# Designing a minibinder for a Flavobacteriales VWFA domain

This site on a VWFA domain-containing protein from Flavobacteriales poses a mixed chemical problem. Its helices, strand and loops place hydrophobic side chains among amides and charges of both signs, so a binder has to cover greasy patches without stranding the polar groups beside them.

Target sequence: MKNKKTLYHFVLDRSGSMSNCTEATINGFNNQVATIKKLQEEFPEQEFEVSLTIFDDIIDHVQSHVRINNFEHLSHSRYIPRGATALLDAIGMSINQIRIANETKILNNEMSIVMVILTDGMENASREFTYHQIAKTIAELEATEKWTFTFLGADIDAIHTSKMLNIRSENVVSFNKGDMDYMMNNVSEGMRQYSQSKSIGITKKNFLDFIKNKDQRK

Starting binder, 88 residues: MLDYLSFYVTLNGIDYKGAALERDDDDPDSEGLGVSVWLYRLVDGEVVLSSEEVNDPKKYLLSFKEASPEERKAIIAEVKEARREERS

Folding the sequences together gives this model.
Amino acid sequence: MKNKKTLYHFVLDRSGSMSNCTEATINGFNNQVATIKKLQEEFPEQEFEVSLTIFDDIIDHVQSHVRINNFEHLSHSRYIPRGATALLDAIGMSINQIRIANETKILNNEMSIVMVILTDGMENASREFTYHQIAKTIAELEATEKWTFTFLGADIDAIHTSKMLNIRSENVVSFNKGDMDYMMNNVSEGMRQYSQSKSIGITKKNFLDFIKNKDQRK
Amino acid sequence: MLDYLSFYVTLNGIDYKGAALERDDDDPDSEGLGVSVWLYRLVDGEVVLSSEEVNDPKKYLLSFKEASPEERKAIIAEVKEARREERS
């Protein structure tokens, strides 16, 4: 297996509005870390790394490119919601960080990147990146089939924002904050299916497509 | 032109690896450079990737818009050099 490394980069909104779902967000993220540890056991030929970026009006790369077995869980002391929402800067700086750290591996098809973005707010504080710039970049990166972007909108219309970002509609979910555990379980299943497909040489483009099949609303 | 370039720059004795991403707007704060730029500190030749790795978090990540006029001049020069090398 030439492309054996997967980086799961979580970009978690820490703005003040997230204060009413703090516990669910921390637990949901830590359950993803636990899931990836199990995936490493199930797929010992693959390599799993995790990055966590949290953001309000400030972008903080808390842990970056950490092998899953060394990843430290997210504590309450590290995730204290406050401030505004610099969504575009969080995405843009995370993309740049990944490129700058992994230029050679990405070019040589030795790794895949899955970015999972969770926010409950609208962009209102970015200083460096624009919607058009991010949307163009995401489209170009997804076209390489080495990058997958997933957008989880808590109590917002994620469809509108995801279109402005060029994130595939199959990888976009709007959900109620009270259903955070349910949504996070779906992310866990998405990671499992992604890893299973890679074990047979397939890089999935649609991370969460099984949700729409399961939810057959009229 | 590629929408992404990497480069190296030293500012006030601190070594950085920079990322430049093409802009599609007319941002006067970018001084006509046409890119968004972020610098990641180098320590012993390695990029510092997280806030937990440094004693001074402000030195771990620097944006072009937060840079001083002299720092911006140095950044602009390195971005222009990187673009020229790519085209050759």
């Amino acid at each position: 297996m030439k492309n054996k490394k997967t980086l799961y980069h979580f970009v978690l909104d820490r703005s003040g509005s997230m204060s009413n779902c703090t516990e669910a967000t921390i637990n949901g993220f830590n359950n993803q870390v636990a899931t990836i540890k199990k995936l490493q056991e199930e797929f010992p030929e693959q390599e799993f790394e995790v990055s966590l970026t949290i953001f309000d009006d400030i972008i903080d790369h808390v842990q970056s490119h950490v092998r899953i077995n060394n990843f430290e869980h997210l504590s309450h002391s590290r995730y204290i919601p406050r401030g505004a929402t610099a969504l575009l800067d969080a995405i843009g700086m995370s993309i740049n960080q990944i490129r700058i750290a992994n230029e050679t591996k990405i070019l040589n098809n030795e790794m895949s990147i899955v970015m999972v973005i969770l926010t409950d707010g609208m962009e209102n504080a970015s200083r460096e990146f624009t919607y058009h710039q991010i949307a163009k970049t995401i489209a170009e990166l997804e076209a390489t089939e080495k990058w997958t972007f997933t957008f989880l909108g808590a109590d917002i219309d994620a469809i509108h924002t995801s279109k402005m970002l060029n994130i595939r509609s199959e990888n976009v979910v709007s959900f109620n904050k009270g259903d955070m555990d349910y949504m996070m379980n779906n992310v866990s299943e998405g990671m499992r299916q992604y890893s299973q497909s890679k074990s047979i040489g397939i890089t999935k483009k649609n991370f969460l497509d099984f949700i729409k099949n399961k939810d057959q609303r009229k | 032109m590629l929408d992404y370039l990497s480069f190296y720059v030293t500012l006030n004795g601190i070594d950085y690896k920079g990322a430049a991403l093409e802009r599609d707007d007319d941002d006067p704060d970018s001084e006509g450079l046409g890119v968004s730029v972020w610098l990641y500190r180098l320590v012993d030749g390695e990029v510092v990737l997280s806030s937990e790795e440094v004693n001074d978090p402000k030195k771990y990540l620097l944006s072009f818009k937060e840079a001083s006029p002299e720092e911006r001049k140095a950044i602009i020069a390195e971005v222009k050099e990187a673009r020229r090398e790519e085209r050759s």

Every structure and binding outcome here is predicted by computation, not measured. Each design mutates the incumbent, the best binder so far, and is compared with it. Mutations are always in the binder.

## L21V and E22D

With L21V and E22D, predicted affinity is about unchanged. The smaller valine still rests on target F129 but loses leucine's contacts with target Q133. Binder D22 keeps its hydrogen bond to Q133, which uses the backbone. The starting binder remains the incumbent.

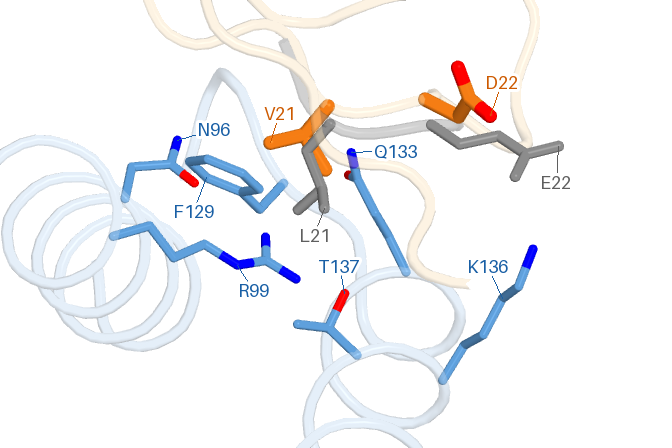
L21V and E22D near target F129 and Q133, with old side chains gray, new ones orange and target residues blue. Here and below, any dashes link polar atoms that lie close in one sampled model; only those that persist from model to model count as bonds in the text.

## D3N and S50T

D3N and S50T leave predicted affinity level and are dropped. Neutralizing binder D3 removes both a salt bridge to target R99 and a like-charge approach to target E140, which may cancel. Binder T50 extends its packing from target Q63 to S64.

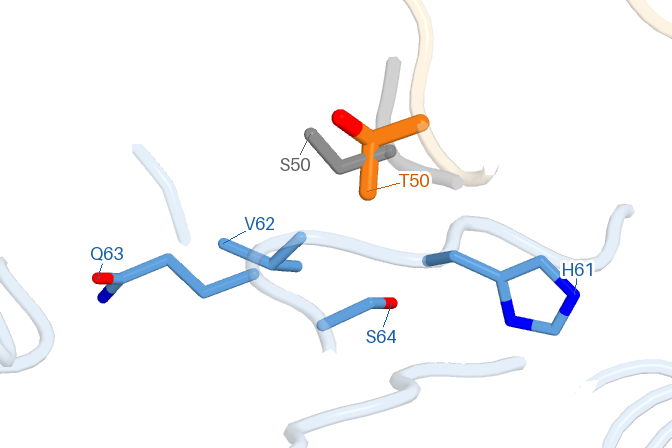
S50T beside target Q63 and S64.

## Y4E, E52I and S63N

The design with Y4E, E52I and S63N is far less likely to bind, by the model, and is discarded. The replaced side chains contact target R99 and E103 (from position 4), R78 (from 52) and E128 (from 63). With no reliable docking for the variant, the culprit is unclear.

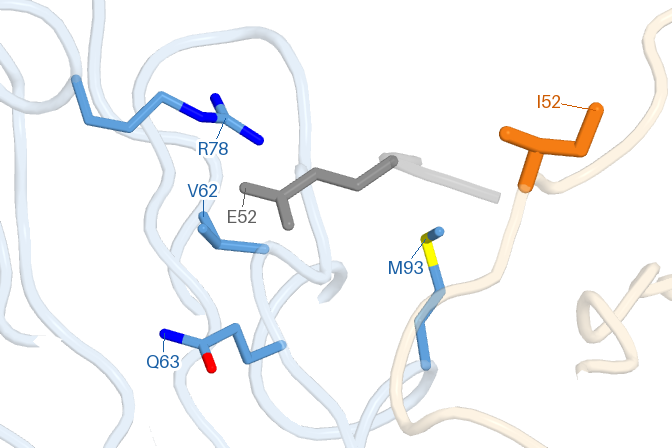
E52I overlaid on the earlier pose, near target V62 and R78.

## E52N and E66Q

Combining E52N and E66Q makes no real difference to predicted affinity, so the incumbent stays. Binder N52 trades a salt bridge with target R78 for a hydrogen bond, while binder Q66 gives up the bridge to target R127. Neither ion pair appears essential.

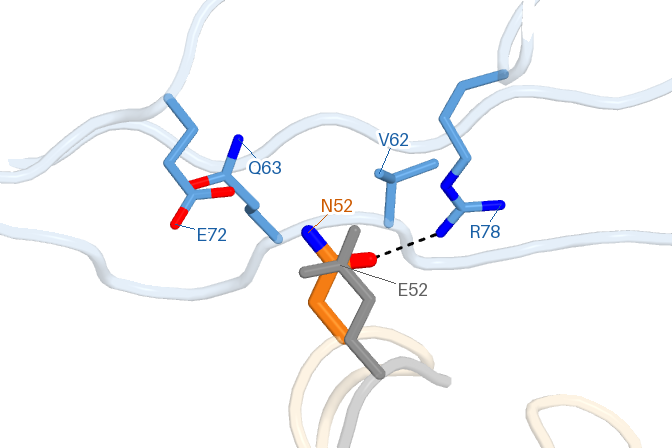
E52N near target V62, E72 and R78.

## V54G and S63P

Predicted affinity increases with V54G and S63P, giving a new incumbent. Proline loses the serine's hydrogen bond to target E128, and neither new residue holds a steady contact, so the contacts don't explain the gain. Glycine frees a backbone and proline restricts it, so altered binder shape is one possibility.

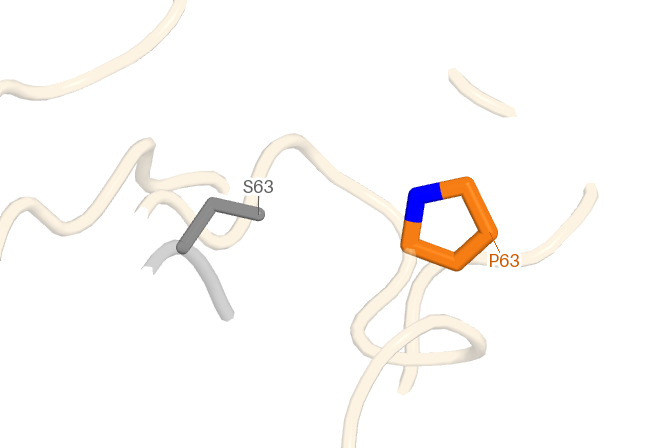
S63P, with the old binder overlaid on the new pose and no target residue close enough to show.

## K59R and K65A

K59R with K65A decreases predicted affinity, and neither is kept. Binder K59 forms a salt bridge with target E128 that arginine, despite its matching charge, does not reproduce. That may outweigh the new backbone hydrogen bond from binder A65 to E128.

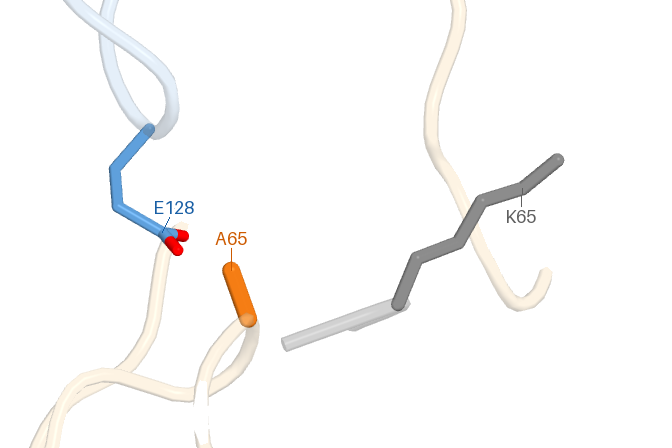
K65A near target E128, with the old binder overlaid on the new pose.

## L21M and S51T

After L21M and S51T, predicted affinity holds steady, as does the incumbent. Methionine covers target F129 much as leucine does. Binder S51 only grazes the target in this pose, so threonine has little to lose.

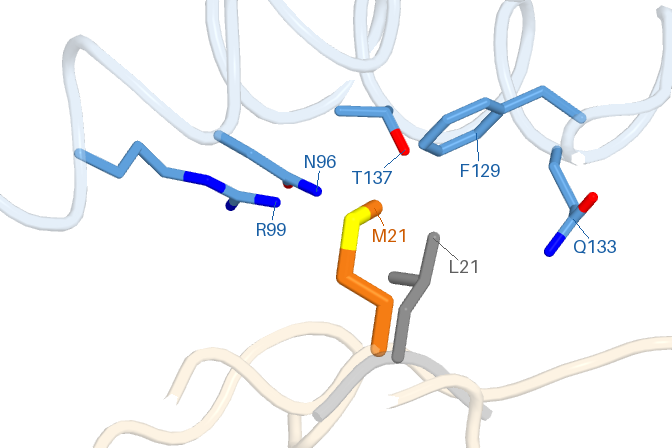
L21M near target F129 and Q133.

## R83L and E86R

R83L and E86R make the binder more likely to bind, by the model, and both carry forward. They sit in the binder's helix with no steady target contact before or after. Any benefit is presumably indirect, perhaps through the fold.

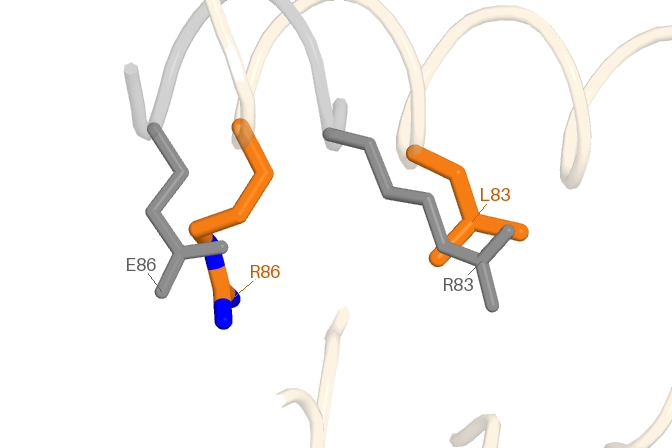
R83L and E86R, with no target residue close enough to show.

## S30V and K58R

Predicted affinity decreases with S30V and K58R, so the incumbent stands. Binder loop position 30 stays clear of the target, but the new R58 approaches target R127, suggesting repulsion. Binder L21 also loses its packing on target F129.

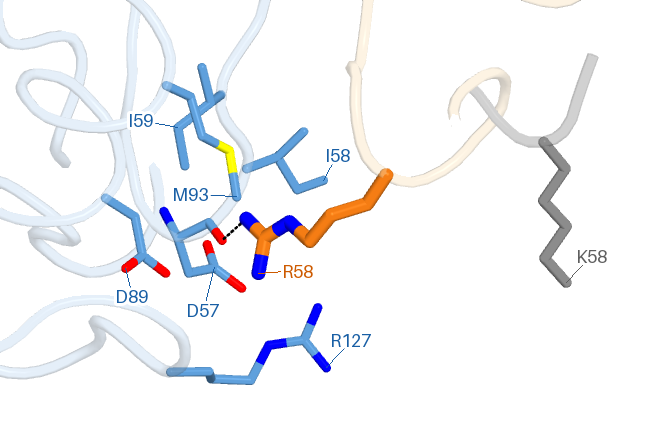
K58R near target D89 and R127, with the old binder overlaid on the new pose.

## K73A and A82R

K73A and A82R barely move predicted affinity and are not adopted. Both lie in the binder's helix, and neither engages the target before or after.

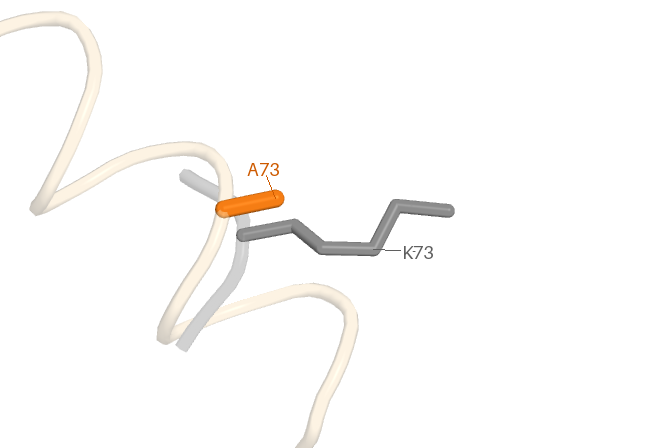
K73A, with no target residue close enough to show.

## D3R and W38D

D3R and W38D increase predicted affinity and join the incumbent. Binder R3 makes no steady contact here, but it removes an acid from beside target E140. In the binder's third strand, W38 lies across target M93, E128 and F129; aspartate keeps the M93 contact and hydrogen-bonds to target N96. Either charge relief or a better polar match could account for the gain.

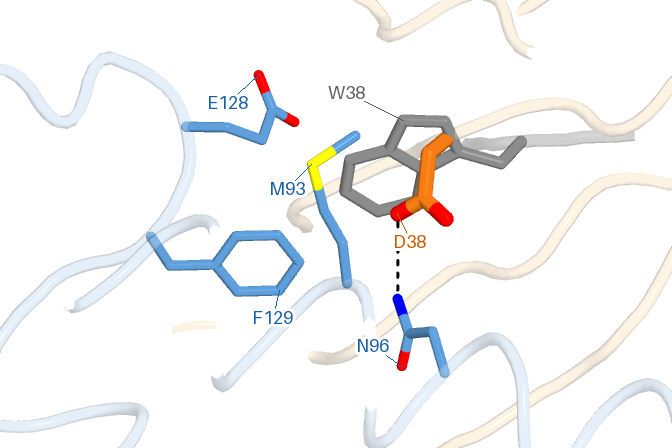
W38D among target M93, N96, E128 and F129.

## G18K and Y40W

With G18K and Y40W, predicted affinity decreases sharply, and the incumbent is retained. Binder G18 just brushes target I100, where lysine adds bulk. Binder Y40 packs against target H61 and Q97 and hydrogen-bonds to H61 and the M93 backbone, using a hydroxyl that tryptophan lacks. The variant has no dependable pose to confirm either explanation.

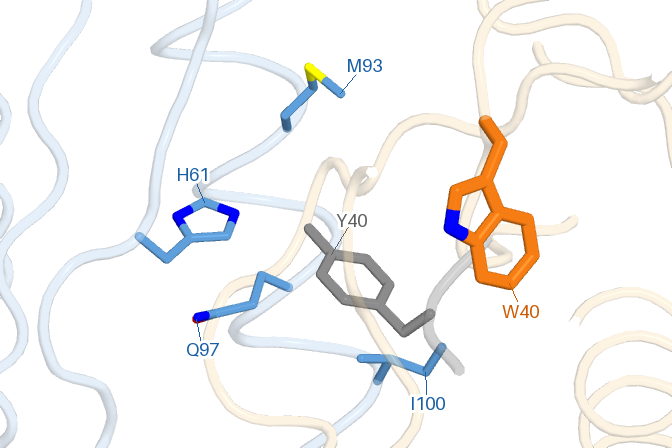
Y40W overlaid on the earlier pose, near target H61, M93, Q97 and I100.

## L21Q, E52D and L61H

By the model, L21Q, E52D and L61H together make binding more likely, and this design becomes the incumbent. Binder Q21 keeps leucine's packing on target F129 and adds hydrogen bonds to target R99 and T137. Binder D52 hardly reaches target R78, and histidine at binder position 61 leans on target M93 as leucine does. Glutamine's amide is a plausible contributor, though it is not tested alone.

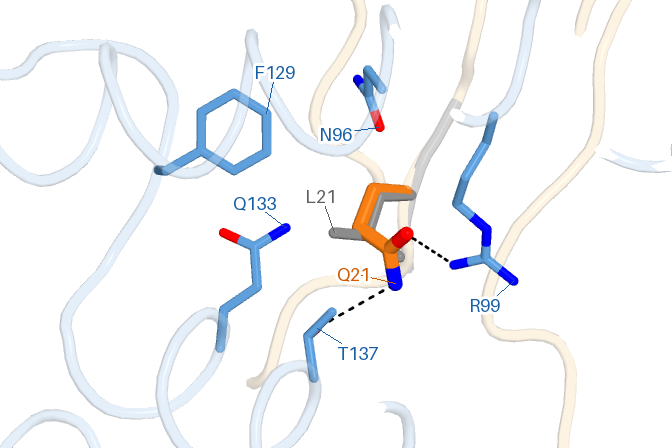
L21Q among target R99, F129, Q133 and T137.

## A19T and Y40W

A19T plus Y40W produces a large decrease in predicted affinity and is set aside. Binder A19 nestles against target N96 and I100, where a branched side chain may not fit. Again no trustworthy pose emerges. Y40W is common to both failures, which casts suspicion on it without isolating it.

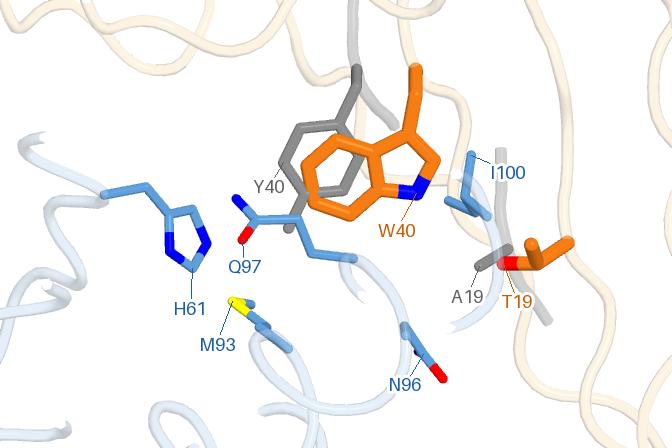
Y40W and A19T near target H61, M93, N96, Q97 and I100.

## Q21L and S51P

Q21L and S51P lower predicted affinity, leaving the incumbent in place. Leucine forfeits the hydrogen bonds to target R99 and T137. Proline, with neither hydroxyl nor backbone NH, loses serine's bonds to target D60, R78 and H61, and nearby binder L49 loses its backbone bonds too. Either mutation could be responsible.

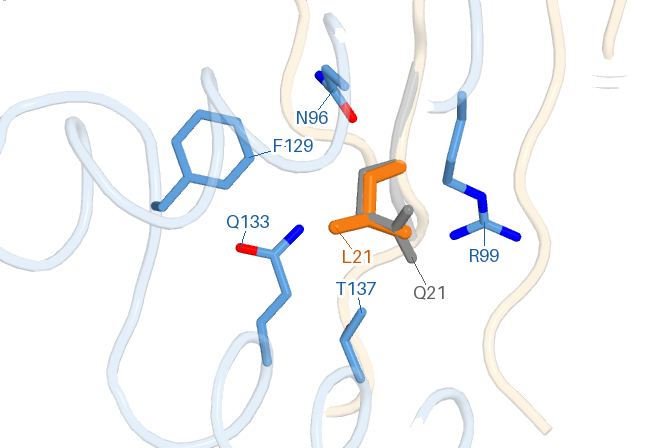
Q21L near target R99, F129 and T137.

## N55T and K65N

Predicted affinity is essentially the same with N55T and K65N, which are not kept. Binder position 55 loses its hydrogen bond to target R78. Binder position 65 still touches target R127 but drops its bonds to R127 and E128. These loop bonds seem dispensable.

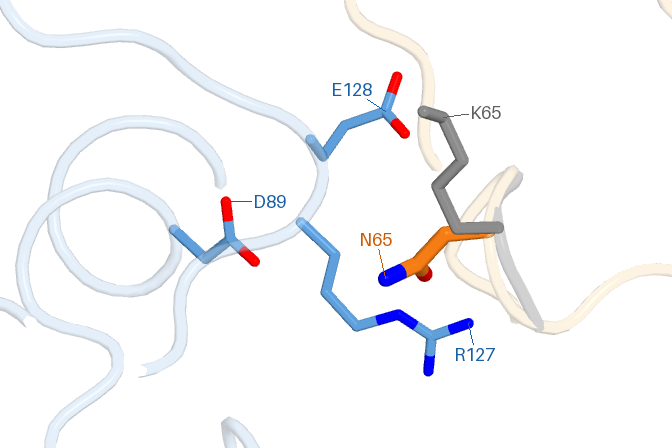
K65N near target R127 and E128.

## Y4F, D38E and L49I

Y4F, D38E and L49I make the binder much less likely to bind, by the model, and the incumbent stays. Phenylalanine loses tyrosine's hydrogen bond to the target I100 backbone, while binder E38 and I49 keep their predecessors' hydrogen bonds. Binder A19 and V47 both come off I100. Loosening around that residue may matter, though the contacts only partly explain so large a drop.

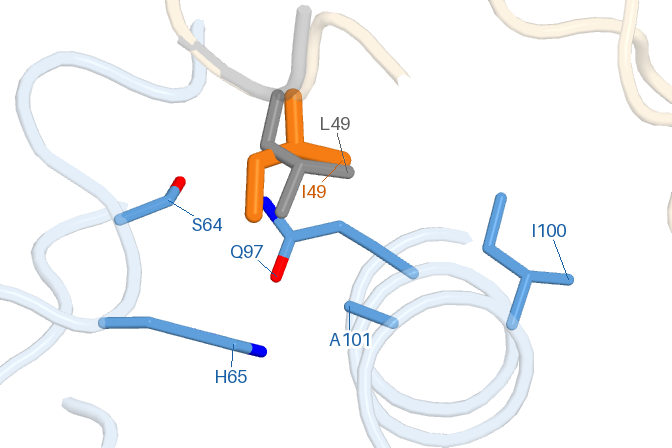
L49I near target S64, H65 and Q97.

## What this target wants from a binder

The best design is the one that introduces L21Q, E52D and L61H, also carrying V54G, S63P, R83L, E86R, D3R and W38D. It is far more likely to bind than the start, by the model, and its interface is predicted with confidence.

Final binder: MLRYLSFYVTLNGIDYKGAAQERDDDDPDSEGLGVSVDLYRLVDGEVVLSSDEGNDPKKYHLPFKEASPEERKAIIAEVKEALRERRS

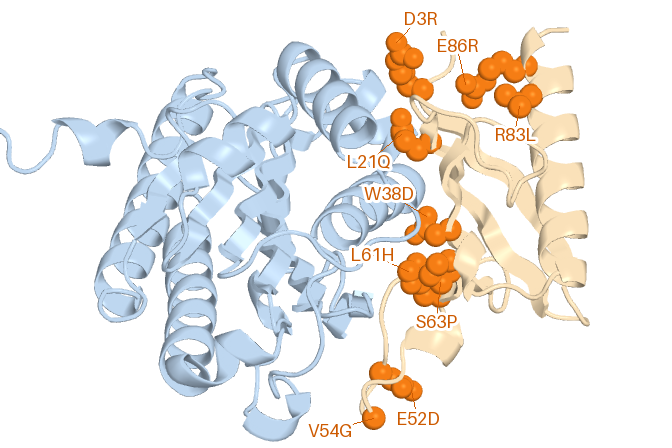
The final complex, with the target pale blue, the binder pale orange and side chains changed from the start as orange spheres.

The predictions favor covering target I100 with binder A19, V47 and Y40, and keeping tyrosines at 4 and 40, where they both pack and hydrogen-bond. At binder position 21, aliphatic residues are tolerated, but glutamine can touch target F129 while bonding to R99 and T137. A short polar residue appears to suit binder position 38, beside target M93 and N96, and arginine at 3 pairs with target E140 in the final model. Binder L49 and S51 supply backbone bonds to target S64, Q97 and H61.

The models argue against extra bulk at binder positions 18, 19 and 40, proline at 51, loss of the tyrosine at 4, and arginine at 58 near target R127. The starting salt bridges to target R78 and R127 look optional. Because mutations always arrive in groups, each of these preferences is an inference.